The target was a thioredoxin family protein from Synechococcales, possibly one domain of a longer chain. Its site combined a helix-and-loop segment, a second helical surface and the amino terminus. The binder was a nanobody, numbered sequentially along its chain rather than by an antibody convention. All structures and binding effects described here were computed, not measured.

Target sequence: MRVVQLTLYSRVGCCLCKGLEDKLRDISWQKIHPQLDFSVKNIDGFEVTDDERARFSMEVPVLTLHSTKGSLVELPRVSPRLRGKDLAIWLHKQIQMNIERVN

Starting nanobody: EVQLVESGGGLVQAGGSLRLFCAASGFTVSDYVMAWLRQAPGKRREWVALINVLDLTIYADSVKDRFTISRDNAKNTVSLQMNSLKPEDTAIYFCARFLDGPPDLWGQGTQVTVSS

This is the structural model for those sequences.
Amino acid sequence: MRVVQLTLYSRVGCCLCKGLEDKLRDISWQKIHPQLDFSVKNIDGFEVTDDERARFSMEVPVLTLHSTKGSLVELPRVSPRLRGKDLAIWLHKQIQMNIERVN
Amino acid sequence: EVQLVESGGGLVQAGGSLRLFCAASGFTVSDYVMAWLRQAPGKRREWVALINVLDLTIYADSVKDRFTISRDNAKNTVSLQMNSLKPEDTAIYFCARFLDGPPDLWGQGTQVTVSS
Repeated sequence: MRVVQLTLYSRVGCCLCKGLEDKLRDISWQKIHPQLDFSVKNIDGFEVTDDERARFSMEVPVLTLHSTKGSLVELPRVSPRLRGKDLAIWLHKQIQMNIERVN
Repeated sequence: EVQLVESGGGLVQAGGSLRLFCAASGFTVSDYVMAWLRQAPGKRREWVALINVLDLTIYADSVKDRFTISRDNAKNTVSLQMNSLKPEDTAIYFCARFLDGPPDLWGQGTQVTVSS
């Protein structure tokens, strides 16, 4: 099974970003997608390239999927009402729909 | 003691179908991520299908739309329905359990041979 990187691009002080981060950290990824790695990148930090900043800075929070061989895929905006199990189901469907592009 | 036992393998013609079964003992399959993997002669073991604790499934590209993983909680089994079989599907098929990352329990495997 391929390792899938789920990345949240976030900004310090962004309430929507923090809210989404908290919901994503509440998911037991080992029980849903054991080869998924979740991380948060500060959009204003050194770890974000100039290209990523140009693409995402005005749109945070942004979720992306990436595999070691695939192109980076930007996910649709997460509905404010999605949380817990429903959020996990939604993310699973996004991963399934994008497996070929992430591969 | 925890154990996985695969069955249902055999010889089948290309285009045919086969259903594999994985019987678990010593634990409840619905509490874990369960998967099927396969290994062809001279090749490394590859992932085939996975079912998670929410009954959501993931498939390798090579088997998508042909194979279906399912779980029967009453029988404590996982199964793999394999349709439209190809010679490239010839392998030993293994059932596996995930605990904290990589698989921590495997069965002994069941041979599937697809003839042209």

At the start, the binder's CDR2 ran along target K31 to P34 and reached K85, I89, H92 and Q96. Binder V33 in CDR1 and F98 in CDR3 also met target P34, while framework W47 and D61 engaged target M1 and R2, respectively. Each candidate was compared with its parent, the best design up to that point. Mutations always refer to the binder.

## Candidate 1: L50V, T57V, F98Y

Put simply, L50V, T57V and F98Y together were predicted to make the binder hold the target more tightly. In CDR2, the shorter V50 kept target M1 but gave up P34, and V57 preserved the backbone hydrogen bonding to target H92 and Q96. In CDR3, Y98 retained target M1 and P34 and added Q35, a polar neighbor that may suit its hydroxyl. Binder G101 also gained a backbone hydrogen bond with target P34. No mutation could be credited alone, and all three were carried forward.

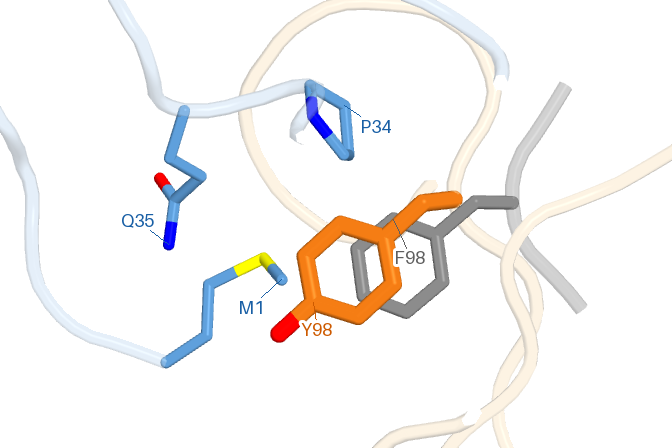
F98Y beside target M1, P34 and Q35, with the old side chain gray, the new one orange and target residues blue. These views use one predicted model apiece and draw its polar contacts as dashes; some don't hold up in repeat predictions, and the text doesn't count them.

## Candidate 2: V50I

For V50I, the predicted verdict was a severely impaired binder. Valine had rested against target M1, but isoleucine found no lasting contact, and binder Y98 lost M1 too. Binder W47 picked up target I99, while like charges drew together: binder R44 with target K69, and binder D61 with target E100. The extra methyl group seemed to shift the binder unfavorably.

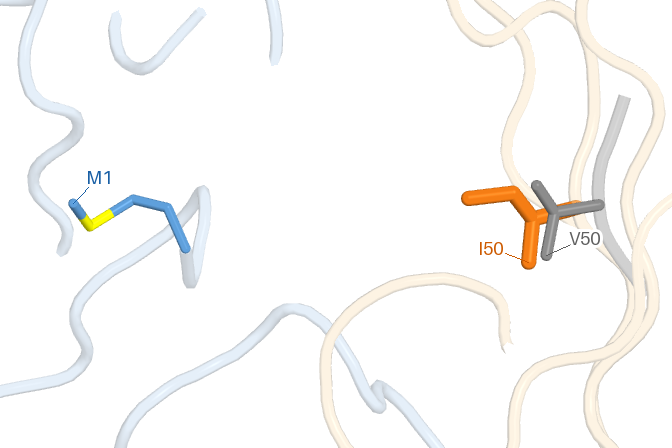
V50I with target M1.

## Candidate 3: L54Q

What L54Q produced was far weaker predicted binding. This CDR2 leucine had lain against target I32 and K85, and with glutamine the binder could not be placed reliably. A polar amide was probably a poor partner for an isoleucine and the hydrocarbon stem of a lysine.

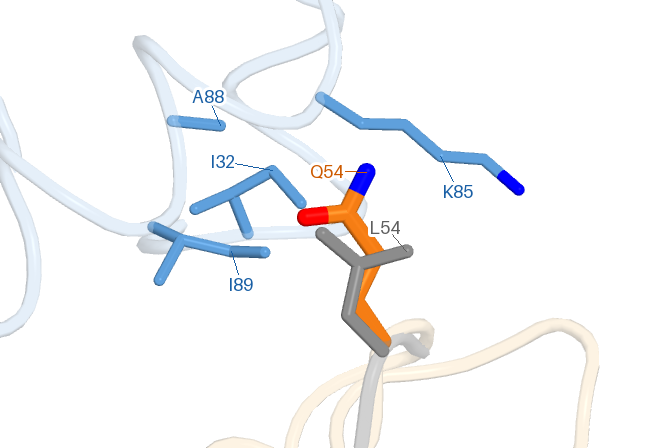
L54Q laid onto the parent's pose, near target I32, K85, A88 and I89.

## Candidate 4: L54I, L56R, G101K

Together, L54I, L56R and G101K were predicted to loosen the binder's hold greatly, and no dependable complex emerged. In the parent, L54 had met target I32 and K85, CDR2 neighbor L56 had covered target I89 and H92, and G101 had bonded to the backbone of target P34. Altered branching, a charge on a largely nonpolar patch or the loss of glycine's flexibility could each have contributed.

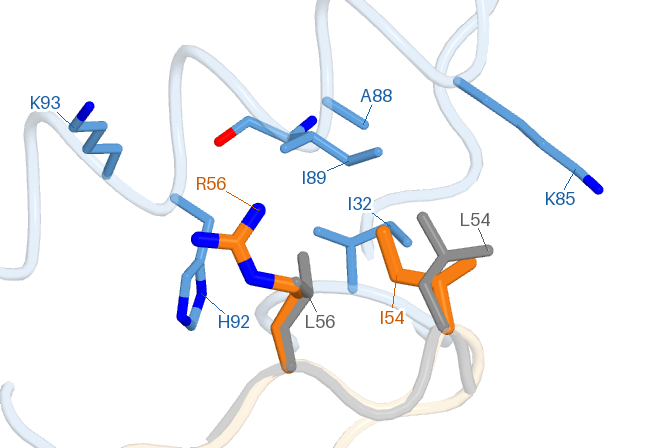
L54I and L56R laid onto the parent's pose, near target I32, K85, I89 and H92.

## Candidate 5: V53T, V57T, Y98M

The variant with V53T, V57T and Y98M was computed to be a much poorer binder. Its position on the target was unresolved. V53 in CDR2 had touched target K31 and paired with its backbone, V57 had bonded to target H92 and Q96, and Y98 had spanned target M1, P34 and Q35. Threonine at 57 had been compatible with the starting interface, so the polar change at 53 or the missing ring at 98 seemed likelier causes.

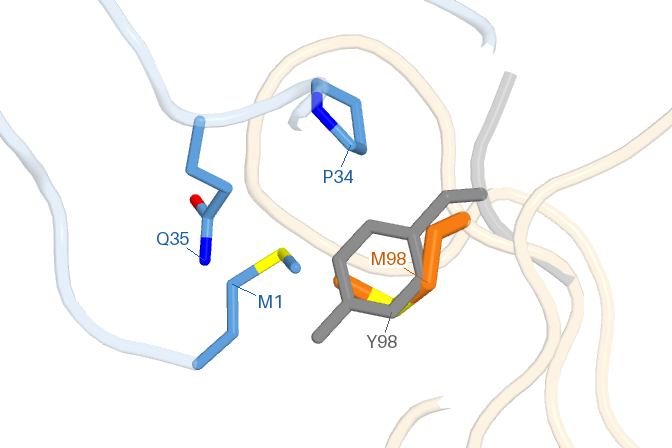
Y98M laid onto the parent's pose, near target M1, P34 and Q35.

## Candidate 6: I58V

The result of I58V was much weaker modelled binding. Isoleucine at this CDR2 position had contacted target H92 and E100, whereas the valine variant had no convincing placement. Valine may have been too short to reach those residues, with no polar group to compensate.

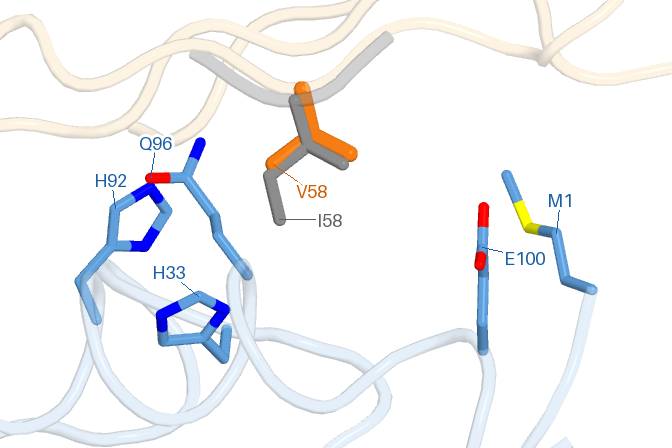
I58V among target M1, H33, H92, Q96 and E100.

## Candidate 7: V50F

In short, V50F was expected to make the binder stick less tightly. Phenylalanine contacted target H33 instead of M1. Binder I58 lost target E100, and binder D61 moved against that like-charged residue, although binder K64 moved away from target R101. As with isoleucine, enlarging V50 appeared to disturb the fit around M1.

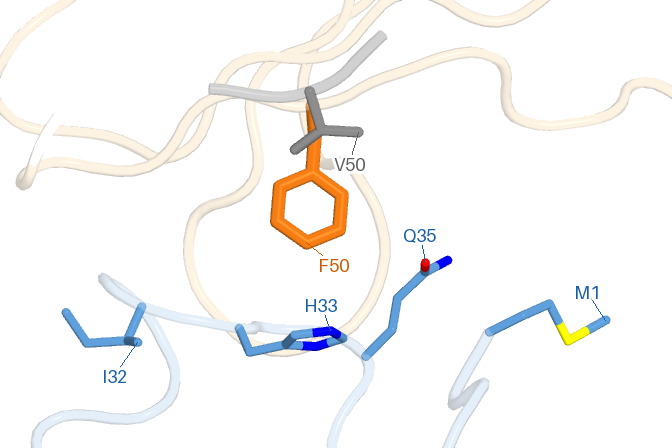
V50F near target M1, I32, H33 and Q35.

## Candidate 8: D31N, V57P, Y98T

For D31N, V57P and Y98T, the computed verdict was a badly impaired binder. No reliable arrangement was found. The backbone of D31 in CDR1 had bonded to target K31, and that of V57 to target H92 and Q96. Asparagine removed a charge near the lysine, proline removed a backbone hydrogen-bond donor, and threonine removed the ring against target M1, P34 and Q35. Their separate effects were unknown.

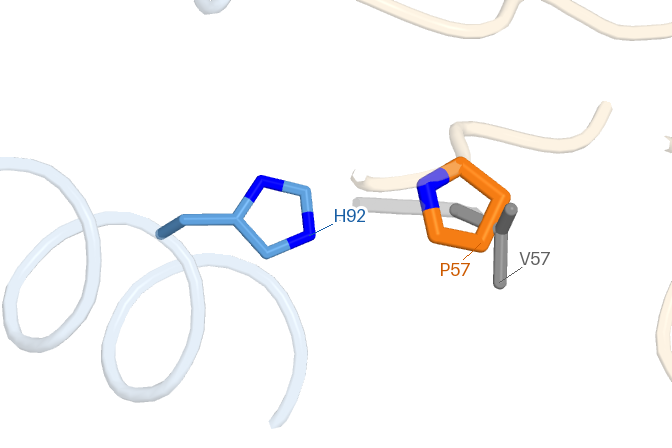
V57P beside target H92.

## Candidate 9: Y98M

What Y98M produced by itself was far weaker predicted binding, with no settled binding geometry. A flexible methionine apparently could not replace the flat ring against target M1, P34 and Q35. This mutation alone could therefore have accounted for the outcome of candidate 5.

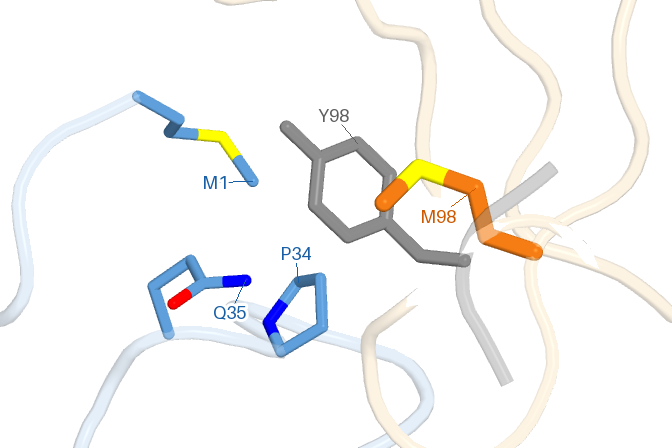
Y98M with target M1, P34 and Q35.

## Candidate 10: G101S

Put simply, G101S was predicted to make the binder stick far less tightly. Glycine had made a backbone hydrogen bond with target P34, and the serine variant could not be positioned with confidence. Serine has the same backbone groups, so this part of CDR3 probably needed glycine's flexibility or its lack of a side chain.

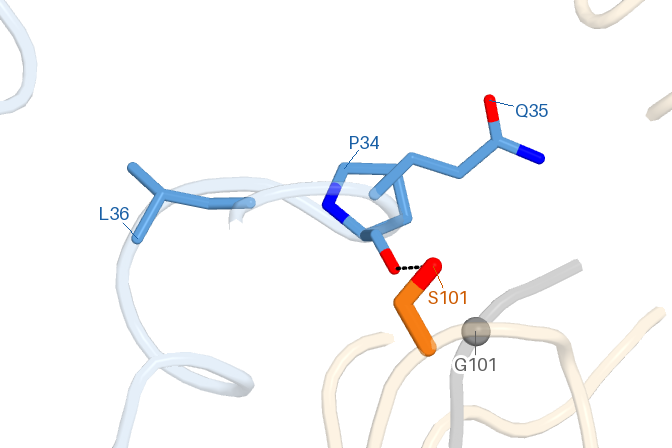
G101S near target P34, Q35 and L36.

## Candidate 11: I58Y

The I58Y variant was modelled as an impaired binder. Tyrosine kept target H92 and E100, added M1, H33, I95 and Q96, and hydrogen-bonded to H92. However, binder Y98 lost target M1 and Q35, and binder D31 lost its backbone bond to target K31. The bulky ring seemed to gain its contacts at the expense of the other loops.

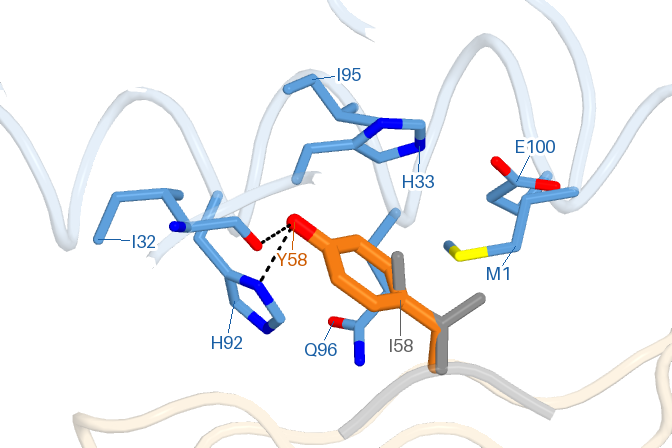
I58Y among target M1, H33, H92, I95, Q96 and E100.

## Candidate 12: D31S, L54N, L56P

The combination of D31S, L54N and L56P gave much weaker predicted binding and no trustworthy complex. Serine removed the charge near target K31. Asparagine replaced the leucine against target I32 and K85, and proline replaced the one against target I89 and H92. Lost hydrophobic cover was a plausible cause, consistent with L54Q, though no mutation was isolated.

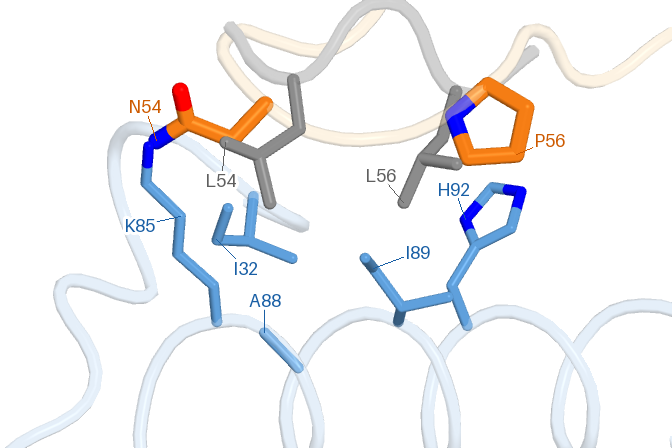
L54N and L56P laid onto the parent's pose, near target I32, K85, I89 and H92.

## Candidate 13: I58Q

In short, I58Q was predicted to tighten the binder's hold. Glutamine exchanged isoleucine's contacts with target H92 and E100 for M1 and Q96, and hydrogen-bonded to target H33. Binder W47 gained target R2, and D61 formed a salt bridge with it. Binder K64 left the like-charged target R101 and paired with target E100. A slender, polar side chain seemed to provide the reach valine lacked without tyrosine's bulk. I58Q was carried forward.

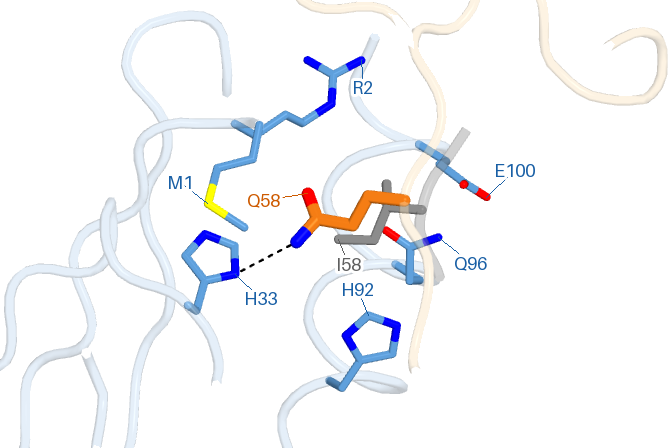
I58Q among target M1, R2, H33, H92, Q96 and E100.

## Candidate 14: L99K

For L99K, the predicted verdict was a roughly equivalent binder. Both side chains at this CDR3 position only grazed target Q30, which probably explained the tolerance. Backbone bonds from binder V57 to target Q96 and from binder G101 to target P34 disappeared without evident cost. The parent was retained.

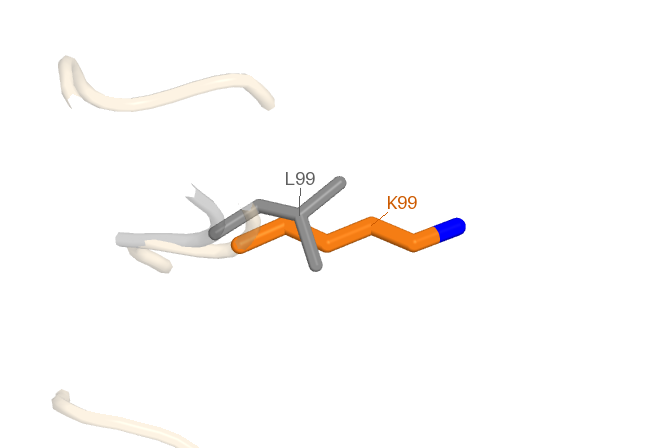
L99K, with no target residue close enough to be drawn.

## Candidate 15: V33D

What V33D produced was a large drop in predicted binding. This CDR1 valine had nestled against target K31 and P34, and the aspartate variant had no reliable pose. Despite the nearby lysine, burying a carboxylate against proline was probably costly.

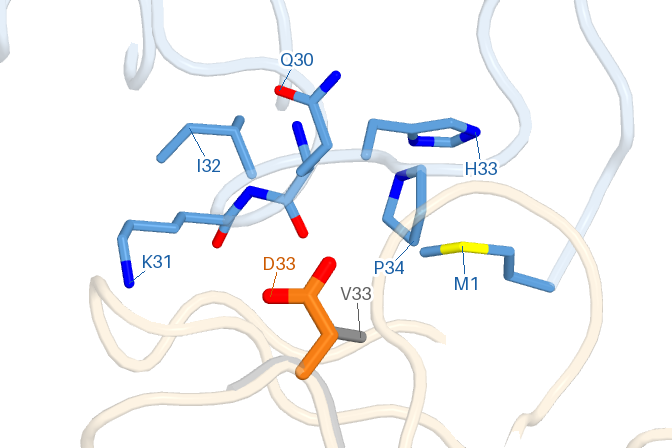
V33D laid onto the parent's pose, near target M1 and Q30 to P34.

## Candidate 16: V29F

Put simply, V29F was predicted to make the binder stick more tightly. Neither residue at this CDR1 position stayed in contact with the target. Nearby, binder D31 traded its backbone bond with target K31 for a salt bridge. Binder Y59 gained a backbone bond to target R2, while V57 lost its bond to target Q96. Phenylalanine may have reshaped CDR1 from within, but the contacts did not establish this. V29F was carried forward.

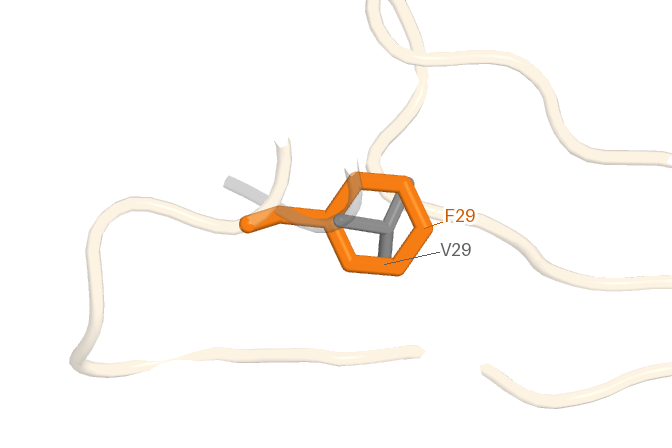
V29F, with no target residue close enough to be drawn.

## Candidate 17: Y98F, G101D, P102A

The variant with Y98F, G101D and P102A was computed to be a far poorer binder. It lacked a credible placement. In this parent, Y98 also hydrogen-bonded to the backbone of target M1, G101 bonded to target P34, and P102 only brushed target Q35. Phenylalanine had been accommodated in the starting design, and G101S had been damaging alone, so losing the glycine was a likely contributor.

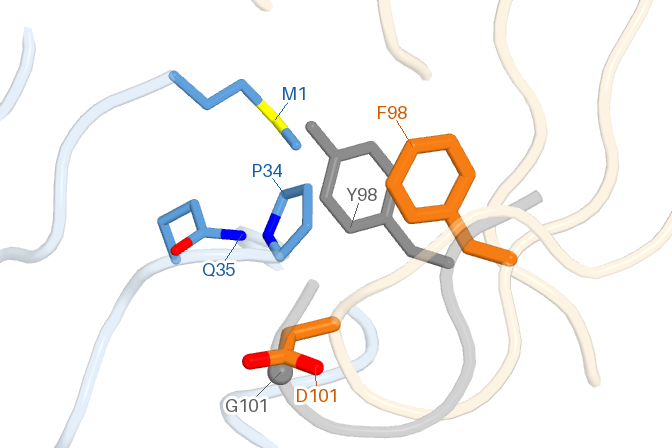
Y98F and G101D near target M1, P34 and Q35.

## Candidate 18: D31T, Y98H, L99I

Together, D31T, Y98H and L99I produced far weaker predicted binding, leaving the binder's position uncertain. Threonine could not keep the salt bridge with target K31, and histidine offered a smaller, more polar ring to target M1, P34 and Q35. L99 had only skimmed target Q30 and P34 and had earlier tolerated lysine, so the other two mutations seemed more likely responsible.

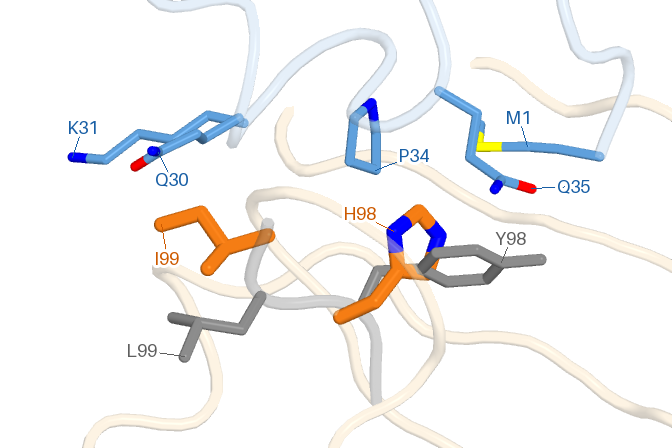
Y98H and L99I laid onto the parent's pose, near target M1, Q30, K31, P34 and Q35.

## What the predictions favored

Candidate 16 was the best overall, carrying V29F, L50V, T57V, I58Q and F98Y. Its predicted binding was far better than the starting nanobody's, and its modelled interface was moderately confident.

Final nanobody: EVQLVESGGGLVQAGGSLRLFCAASGFTFSDYVMAWLRQAPGKRREWVAVINVLDLVQYADSVKDRFTISRDNAKNTVSLQMNSLKPEDTAIYFCARYLDGPPDLWGQGTQVTVSS

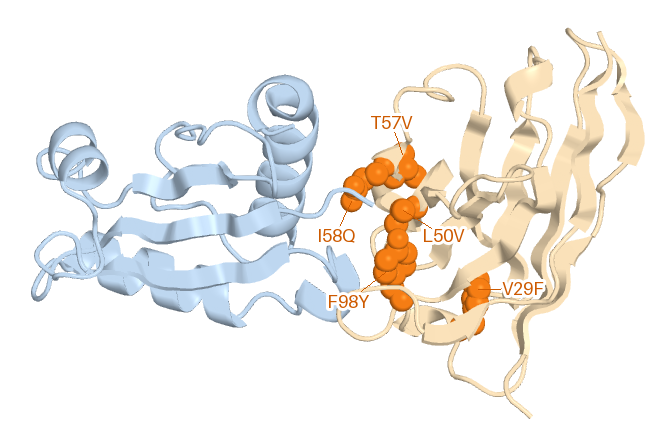
The final complex, with the target pale blue, the binder pale orange and side chains that differ from the start as orange spheres.

The predictions favored nonpolar cover over the target's helix-and-loop site: binder V33 against target K31 and P34, L54 against target I32 and K85, and L56 against target I89 and H92, although position 56 was never varied alone. Around target M1 and P34, they favored a compact valine at binder 50, an aromatic ring such as tyrosine at 98, and glycine at 101.

The favored polar contacts were binder Q58 with target H33 and the backbone of R2, and salt bridges from binder D31 and D61 to target K31 and R2. Binder N52, V53, V57 and Y59 added hydrogen bonds involving backbone groups. Phenylalanine at 29 appeared to help indirectly, and position 99 tolerated lysine.

The predictions argued against charge at binder 33, a polar amide at 54, enlarging V50, a short or bulky side chain at 58, removing the ring at 98, and adding even a small side chain at 101.